Interviewer: How does the starting nanobody sit on its target, a GST N-terminal domain-containing protein from Gammaproteobacteria?

Target: MPTTENLALYHYNACPFCAMTRQALKHFKLNVEQRDIQRHRPYRQQLVKGGGRAQVPCLRIEHDNGRVEWLYESRDIIDYLRDVSRAAA

Starting nanobody: QLQLVESGGGLVQPGGSLRLSCAASGFTISNYFMAWVRQPHGKGLEYIATIFPGLNLIWYSDSVKGRFTISRDNAKNTLYLQMNSLKPEDTAMYYCAKTSSQEFGRPRIDYKGQGTQVTVSS

Computed backbone of the complex, before any changes:
Amino acid sequence: MPTTENLALYHYNACPFCAMTRQALKHFKLNVEQRDIQRHRPYRQQLVKGGGRAQVPCLRIEHDNGRVEWLYESRDIIDYLRDVSRAAA
Amino acid sequence: QLQLVESGGGLVQPGGSLRLSCAASGFTISNYFMAWVRQPHGKGLEYIATIFPGLNLIWYSDSVKGRFTISRDNAKNTLYLQMNSLKPEDTAMYYCAKTSSQEFGRPRIDYKGQGTQVTVSS
Repeated sequence: MPTTENLALYHYNACPFCAMTRQALKHFKLNVEQRDIQRHRPYRQQLVKGGGRAQVPCLRIEHDNGRVEWLYESRDIIDYLRDVSRAAA
Repeated sequence: QLQLVESGGGLVQPGGSLRLSCAASGFTISNYFMAWVRQPHGKGLEYIATIFPGLNLIWYSDSVKGRFTISRDNAKNTLYLQMNSLKPEDTAMYYCAKTSSQEFGRPRIDYKGQGTQVTVSS
């Protein structure tokens, strides 16, 4: 649970909330895979199929039992990442 | 009830400055992402500056970076936009917004005020 290999951030460069989420990753010193939905259409298709909307930022969380959670809302994503950072410390 | 009231707009010459204010009630601005968005006449809304409460994270669009400064006064529950070096292309209705995400291709805004007009012309 407190690892970053099970996480992927769906985003694109011009999105202000994506930019702020990426800055939060730097602040927390977390290395999370970043999936640009503007440059790579398969990532956009994954987001719509799995999460239900082309809304960013969205954090894909793969749990230990194989379940995949799609966490929307930049505030909730940043709060989740803060918890990951604290658990890794 | 949630309320955002923008003020401080007006007519200003190119190169001039204005300071916009946004008084919020019904919620605490320091708990939410807040933004200034603008709408030039006959065009869509665009985010120009956003502020996140928890990490001093601030974003500016390229069109305003270096010229505009977003800030807040938590004691007065008020958001500000200091606008310097104003240009005719900054002419628009300016809105204070409570917001949390982006749909691909357009802003997603939970609530915005009625706006304050900024007109930059000689």

Designer: The structures, like every verdict on whether binding rises, falls or holds, are computed rather than measured. Numbering runs sequentially along each chain, without an antibody scheme.

The binder's Phe33, Tyr47, Phe52, Leu55, Leu57 and Trp59 cover a largely hydrophobic helical face that includes target Pro16, Phe17, Met20, Ala24 and Ile78. Its CDR3 loop reaches more polar ground, hydrogen bonding with target Tyr12, Gln55 and Glu73. This design is our reference until a mutant beats it.

Interviewer: Can Leu55Asp, Thr99Ile and Ser101Lys together be regarded as beneficial?

Designer: No, they are predicted to be detrimental. In the reference, Leu55 rests against target Ala24, His27 and Phe28, Thr99 against Phe17, and Ser101 hydrogen bonds to Gln55. The mutant cannot be placed reliably. The new charges may suit these sites poorly, but no swap can be singled out.

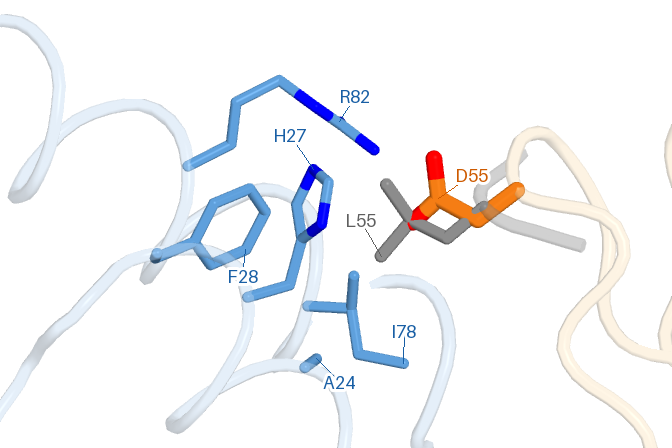
Leu55Asp overlaid on the reference pose, with the old side chain gray, the new one orange, and target residues including Ala24, His27 and Phe28 blue. Dashes in these pictures mark polar contacts in a single prediction; the discussion ignores those that don't recur across predictions.

Interviewer: Does the Leu57Asp mutant bind more tightly than the reference?

Designer: No, predicted binding is weaker. Leu57, in CDR2, lies against target Met20, Gln23 and Ala24, and no dependable pose emerges with aspartate. A carboxylate probably loses water there without gaining a compensating partner.

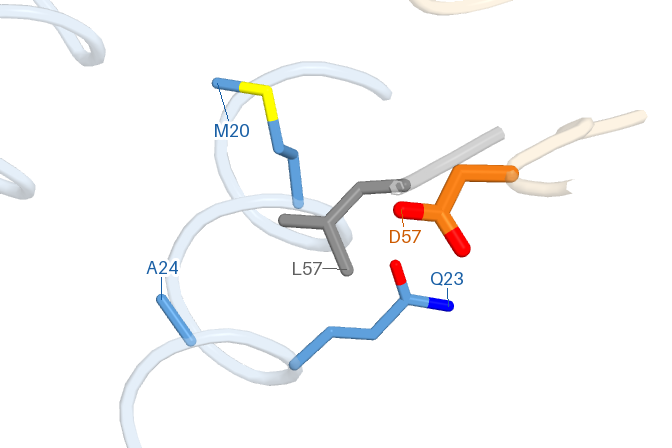
Leu57Asp beside target Met20, Gln23 and Ala24.

Interviewer: Does Ser100Asp improve complementarity?

Designer: No, modelled binding is about the same. This CDR3 serine hydrogen bonds to target Glu73 and, through its backbone, to Ser74. Aspartate loses the first bond and brings like charges together, but adds a bond to Ser74's backbone. Those effects may cancel.

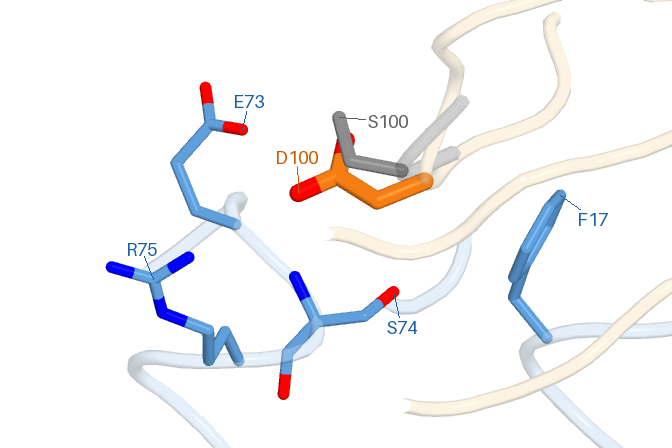
Ser100Asp with target Glu73, Ser74 and Arg75.

Interviewer: Is binding diminished in the Phe52Gln mutant?

Designer: Yes, it is predicted to fall. The CDR2 ring leans on target Ile78, whereas glutamine leaves the binder's placement uncertain. A flexible polar amide is probably a poor substitute for that broad hydrophobic surface.

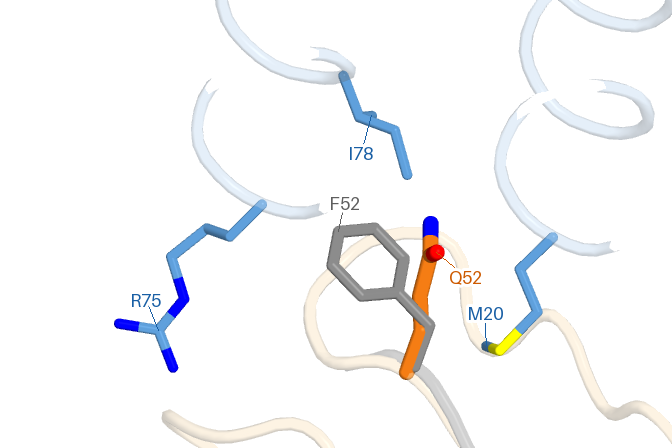
Phe52Gln near target Met20, Arg75 and Ile78.

Interviewer: Is Phe33Thr beneficial for engaging the target?

Designer: No, it is computed to be inconsequential. Phe33, in CDR1, touches target Phe17, Met20, Ser74, Arg75 and Ile78, while threonine reaches only Phe17. Elsewhere, binder Leu55 loses His27 and Trp59 loses Met20, though Gln102 gains packing against Val56. The contacts don't explain why so much is dispensable.

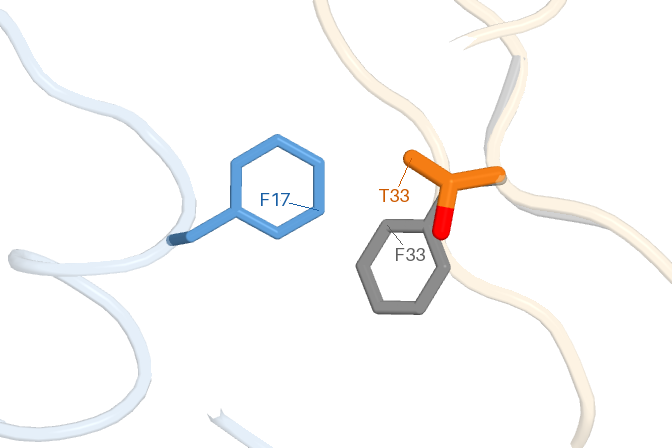
Phe33Thr beside target Phe17, with the old binder overlaid on the new pose.

Interviewer: Does Ser100Asn make the reference bind more tightly?

Designer: No, expected binding is essentially unchanged. Asparagine preserves serine's hydrogen bonding to target Glu73 and Ser74, adding some packing and a backbone pairing. Either small polar residue seems adequate, and serine stays.

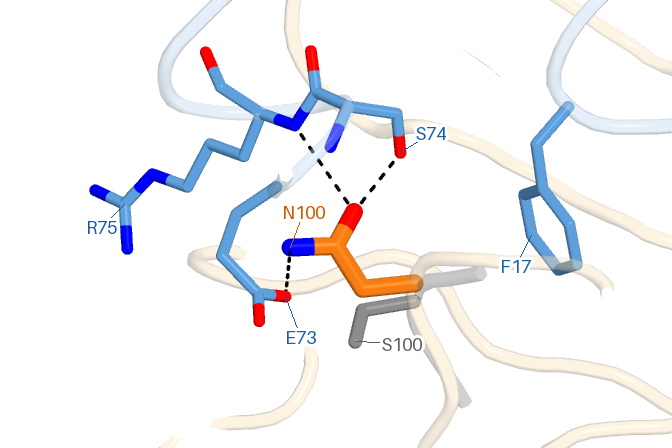
Ser100Asn with target Glu73, Ser74 and Arg75.

Interviewer: Do Phe33Leu, Leu55Val and Arg108Lys improve the fit?

Designer: No, predicted binding worsens. Phe33 and Leu55 cover the target's helices, while Arg108 bonds to target Gln55 and forms a salt bridge with Glu73, despite lying near Arg53. Each replacement is smaller and might fall short, but without a trustworthy pose the cause stays open.

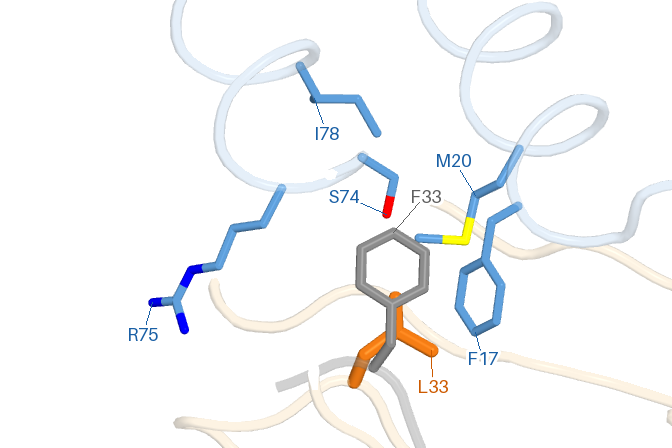
Phe33Leu among target Phe17, Met20 and Ile78.

Interviewer: Is binding diminished with Gln102Met?

Designer: No, it is predicted to be enhanced. Methionine gives up glutamine's hydrogen bond to target Tyr12, keeps the packing against Tyr12 and Cys15 and the backbone pairing with Val56, and reaches Pro16. Binder Phe104 also gains packing against Ala54. The site around 102 apparently prefers a nonpolar occupant. This mutant becomes the reference.

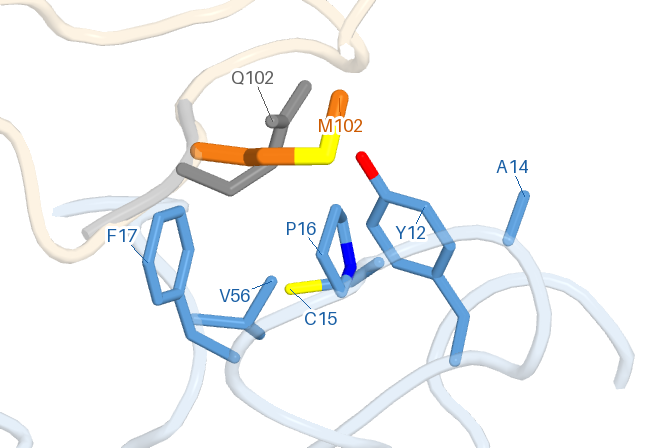
Gln102Met among target Tyr12, Cys15, Pro16 and Val56.

Interviewer: Can Ile51Phe be considered beneficial?

Designer: No, it makes little predicted difference. Either side chain only grazes target Met20, so the extra bulk probably adds no useful interface. Isoleucine stays.

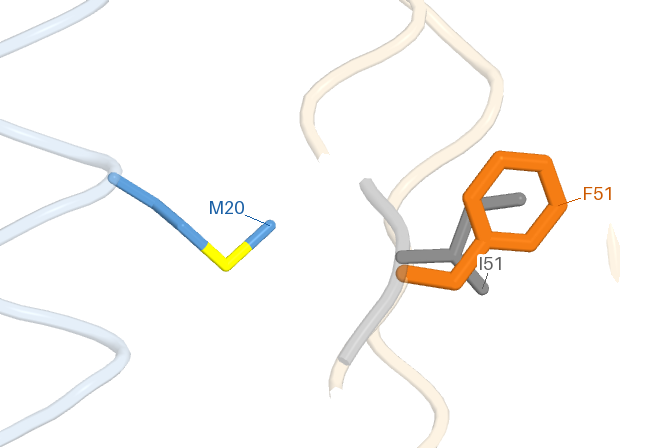
Ile51Phe near target Met20.

Interviewer: Does the Met102Val mutant bind more tightly?

Designer: No, computed binding is essentially unchanged. Valine retains the contacts with target Tyr12, Cys15 and Val56 but misses Pro16. That suggests nonpolar character matters more here than reach. The reference keeps methionine.

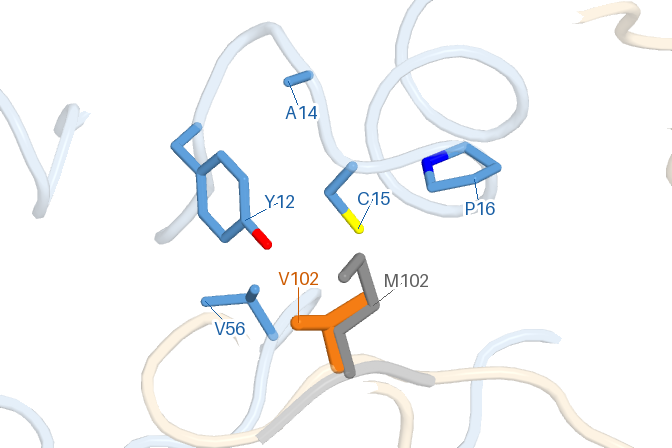
Met102Val among target Tyr12, Cys15, Pro16 and Val56.

Interviewer: Do Trp59Phe, Ser100Leu and Ser101His improve complementarity?

Designer: No, modelled binding worsens sharply. Trp59 covers target Pro16 and Met20, and the serines bond to Glu73 and Gln55. The mutant has no reliable placement. A smaller ring, lost hydroxyls or crowding could each contribute.

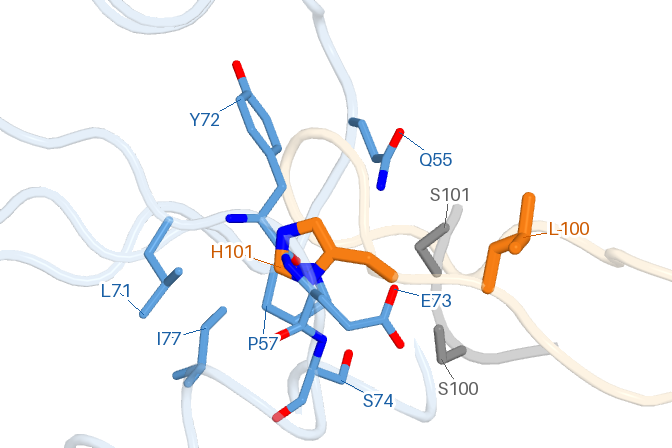
Ser101His and Ser100Leu overlaid on the reference pose, near target Gln55, Glu73 and Ser74.

Interviewer: Is binding diminished with Ile58Met, Ser101Val and Arg106Leu?

Designer: Yes, greatly, by prediction. Ile58 only brushes target Met20 and Gln23, as Arg106 does Tyr12, whereas Ser101 hydrogen bonds to Gln55. Valine's side chain cannot make that bond, so it is a suspect, but the swaps come together and the pose is uncertain.

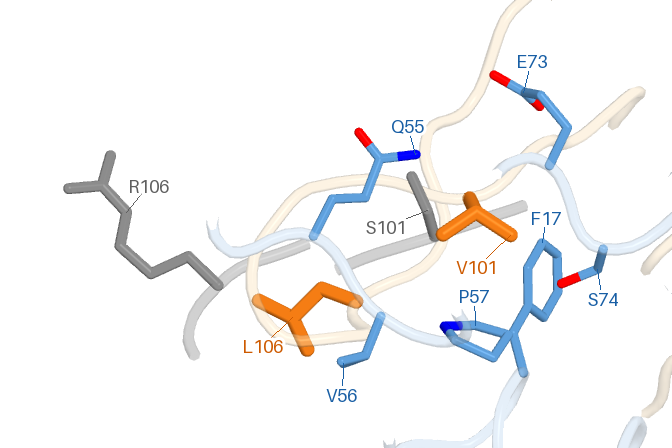
Ser101Val and Arg106Leu with target Gln55, Val56 and Glu73.

Interviewer: Is Ser100Tyr beneficial?

Designer: No, it is expected to be detrimental. The backbone bond to target Ser74 survives, but the bond to Glu73 goes. Binder Leu57 also loses Gln23, and Met102 loses Tyr12. Since aspartate and asparagine are tolerated, the large ring may be nudging the binder out of position.

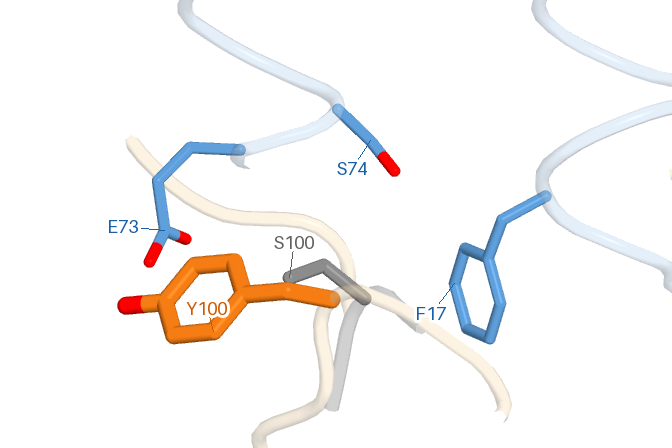
Ser100Tyr beside target Phe17, Glu73 and Ser74.

Interviewer: Does a mutant with Trp59Tyr, Glu103Arg and Phe104Val bind more tightly?

Designer: No, predicted binding is far weaker. In the reference, Trp59 meets target Pro16 and Met20, Glu103 meets Gln55, and Phe104 meets Ala54. Two side chains shrink and a charge reverses, with no credible pose to show which matters.

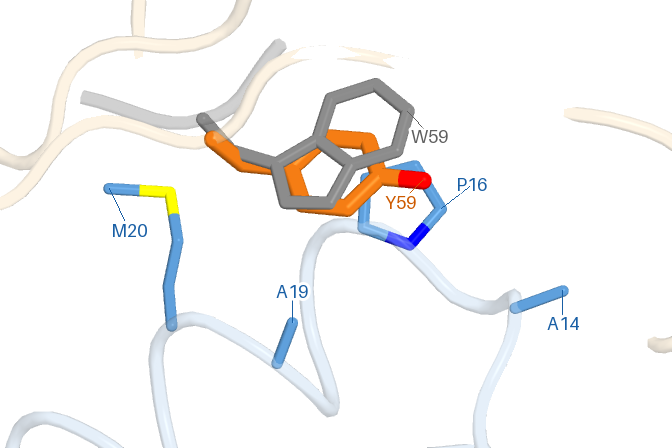
Trp59Tyr near target Ala14, Pro16, Ala19 and Met20.

Interviewer: Does Phe52Ile improve the fit?

Designer: No, computed binding worsens. The reference's ring lies against target Arg75 and Ile78, and isoleucine yields no convincing pose. As glutamine also does worse, the site probably wants a flat aromatic shape, beyond mere hydrophobicity.

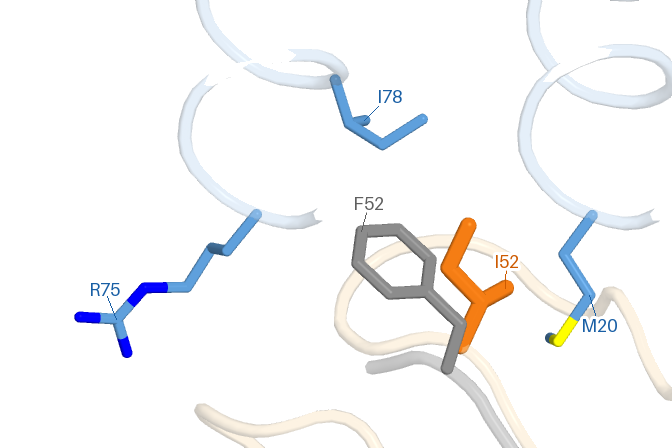
Phe52Ile near target Met20, Arg75 and Ile78.

Interviewer: Is binding diminished by Trp59Tyr alone?

Designer: Yes, the predicted loss is large. Tryptophan, just past CDR2, spans target Pro16 and Met20, and with tyrosine the binder cannot be placed confidently. The smaller, hydroxyl-bearing ring presumably covers that patch poorly. This swap could account for the loss in the earlier triple containing it, though that doesn't clear its companions.

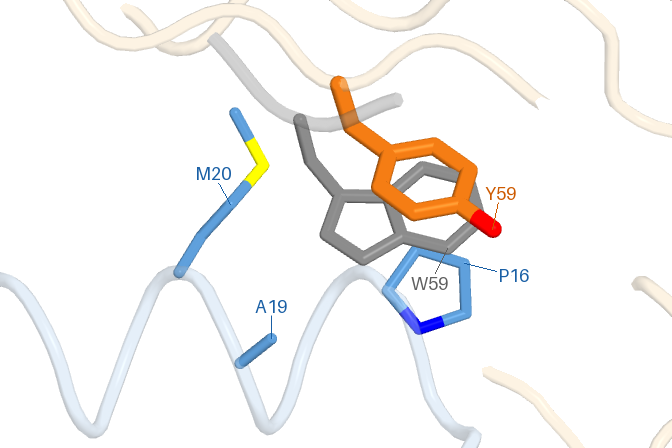
Trp59Tyr beside target Pro16, Ala19 and Met20.

Interviewer: Can Phe104Glu be regarded as beneficial?

Designer: Yes, it is predicted to help. In the reference, this CDR3 phenylalanine rests against target Ala54. Glutamate pairs with Ala54 backbone to backbone and forms a salt bridge with target Arg44, so charge complementarity is the likely gain. It joins Met102 in the new reference.

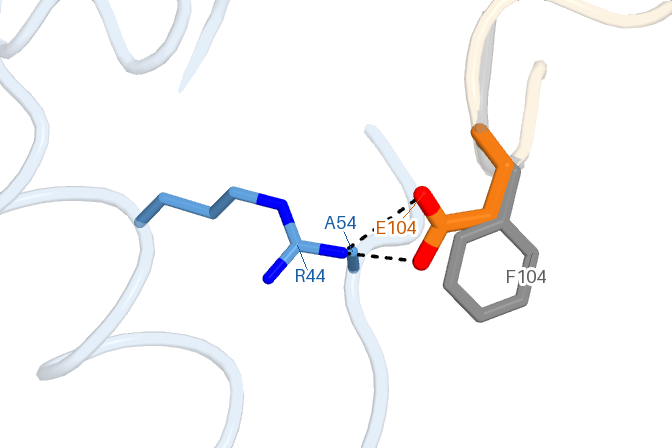
Phe104Glu with target Arg44 and Ala54.

Interviewer: Does adding Asn31Lys, Phe52Tyr and Gly105Pro make binding tighter?

Designer: Yes, it is predicted to be much tighter. Lys31 keeps the backbone bond to target Arg75, and Tyr52 keeps a ring against Arg75 and Ile78. Pro105 loses glycine's backbone bond to target Tyr12 and only skims Tyr12 and Gln38.

Elsewhere, binder Thr50 gains contact with Pro16, Glu104 with Tyr12, and Ile58's backbone bonds to Gln23, while Glu103 loses its packing on Gln55. Proline may stiffen CDR3 helpfully, but no single swap can take the credit. All three are kept.

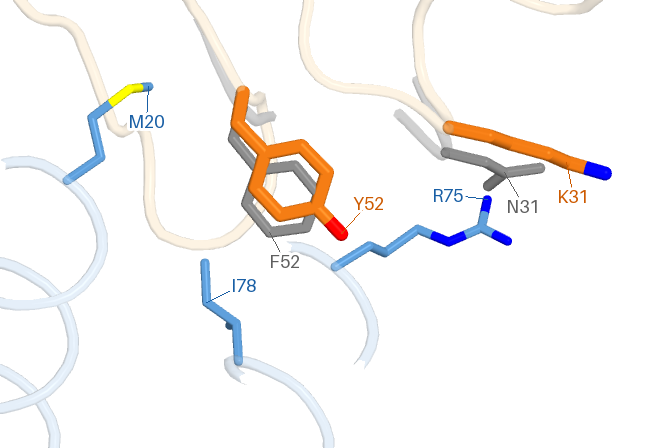
Phe52Tyr and Asn31Lys near target Met20, Arg75 and Ile78.

Interviewer: Which design is best overall?

Designer: The one carrying Asn31Lys, Phe52Tyr, Gln102Met, Phe104Glu and Gly105Pro. It is predicted to bind far better than the start, with a confidently modelled interface.

Its sequence: QLQLVESGGGLVQPGGSLRLSCAASGFTISKYFMAWVRQPHGKGLEYIATIYPGLNLIWYSDSVKGRFTISRDNAKNTLYLQMNSLKPEDTAMYYCAKTSSMEEPRPRIDYKGQGTQVTVSS

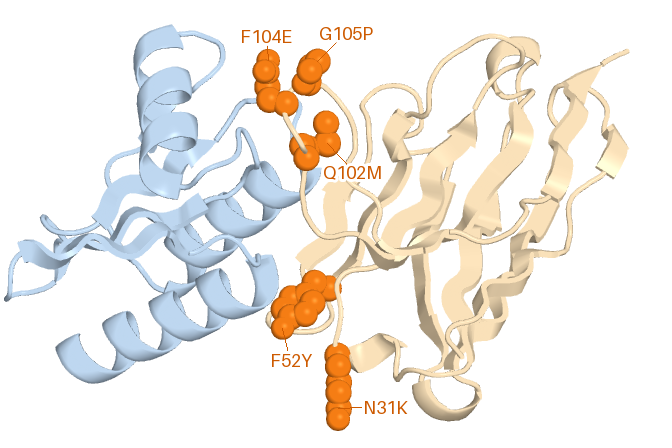
The final complex, with the target pale blue, the binder pale orange, and side chains that differ from the start as orange spheres.

Interviewer: What does this target want from a binder?

Designer: On the helical face, the predictions favor hydrophobic cover: tryptophan at binder position 59 over target Pro16 and Met20, leucine at 57 against Met20 and Gln23, and an aromatic ring at 52 against Arg75 and Ile78. Position 33 tolerates threonine despite its broad contacts.

In CDR3, they favor a small polar residue at 100 and a nonpolar one at 102, beside target Tyr12 and Cys15. Glutamate suits 104, where it bridges to target Arg41 and Arg44 in the final model. Ser101 looks worth keeping, though it only ever changes alongside other residues, and Lys31, Tyr52 and Pro105 are supported as a set.

The predictions argue against aspartate at 57, a bulky ring at 100, losing the ring at 52, and shrinking Trp59, even to tyrosine.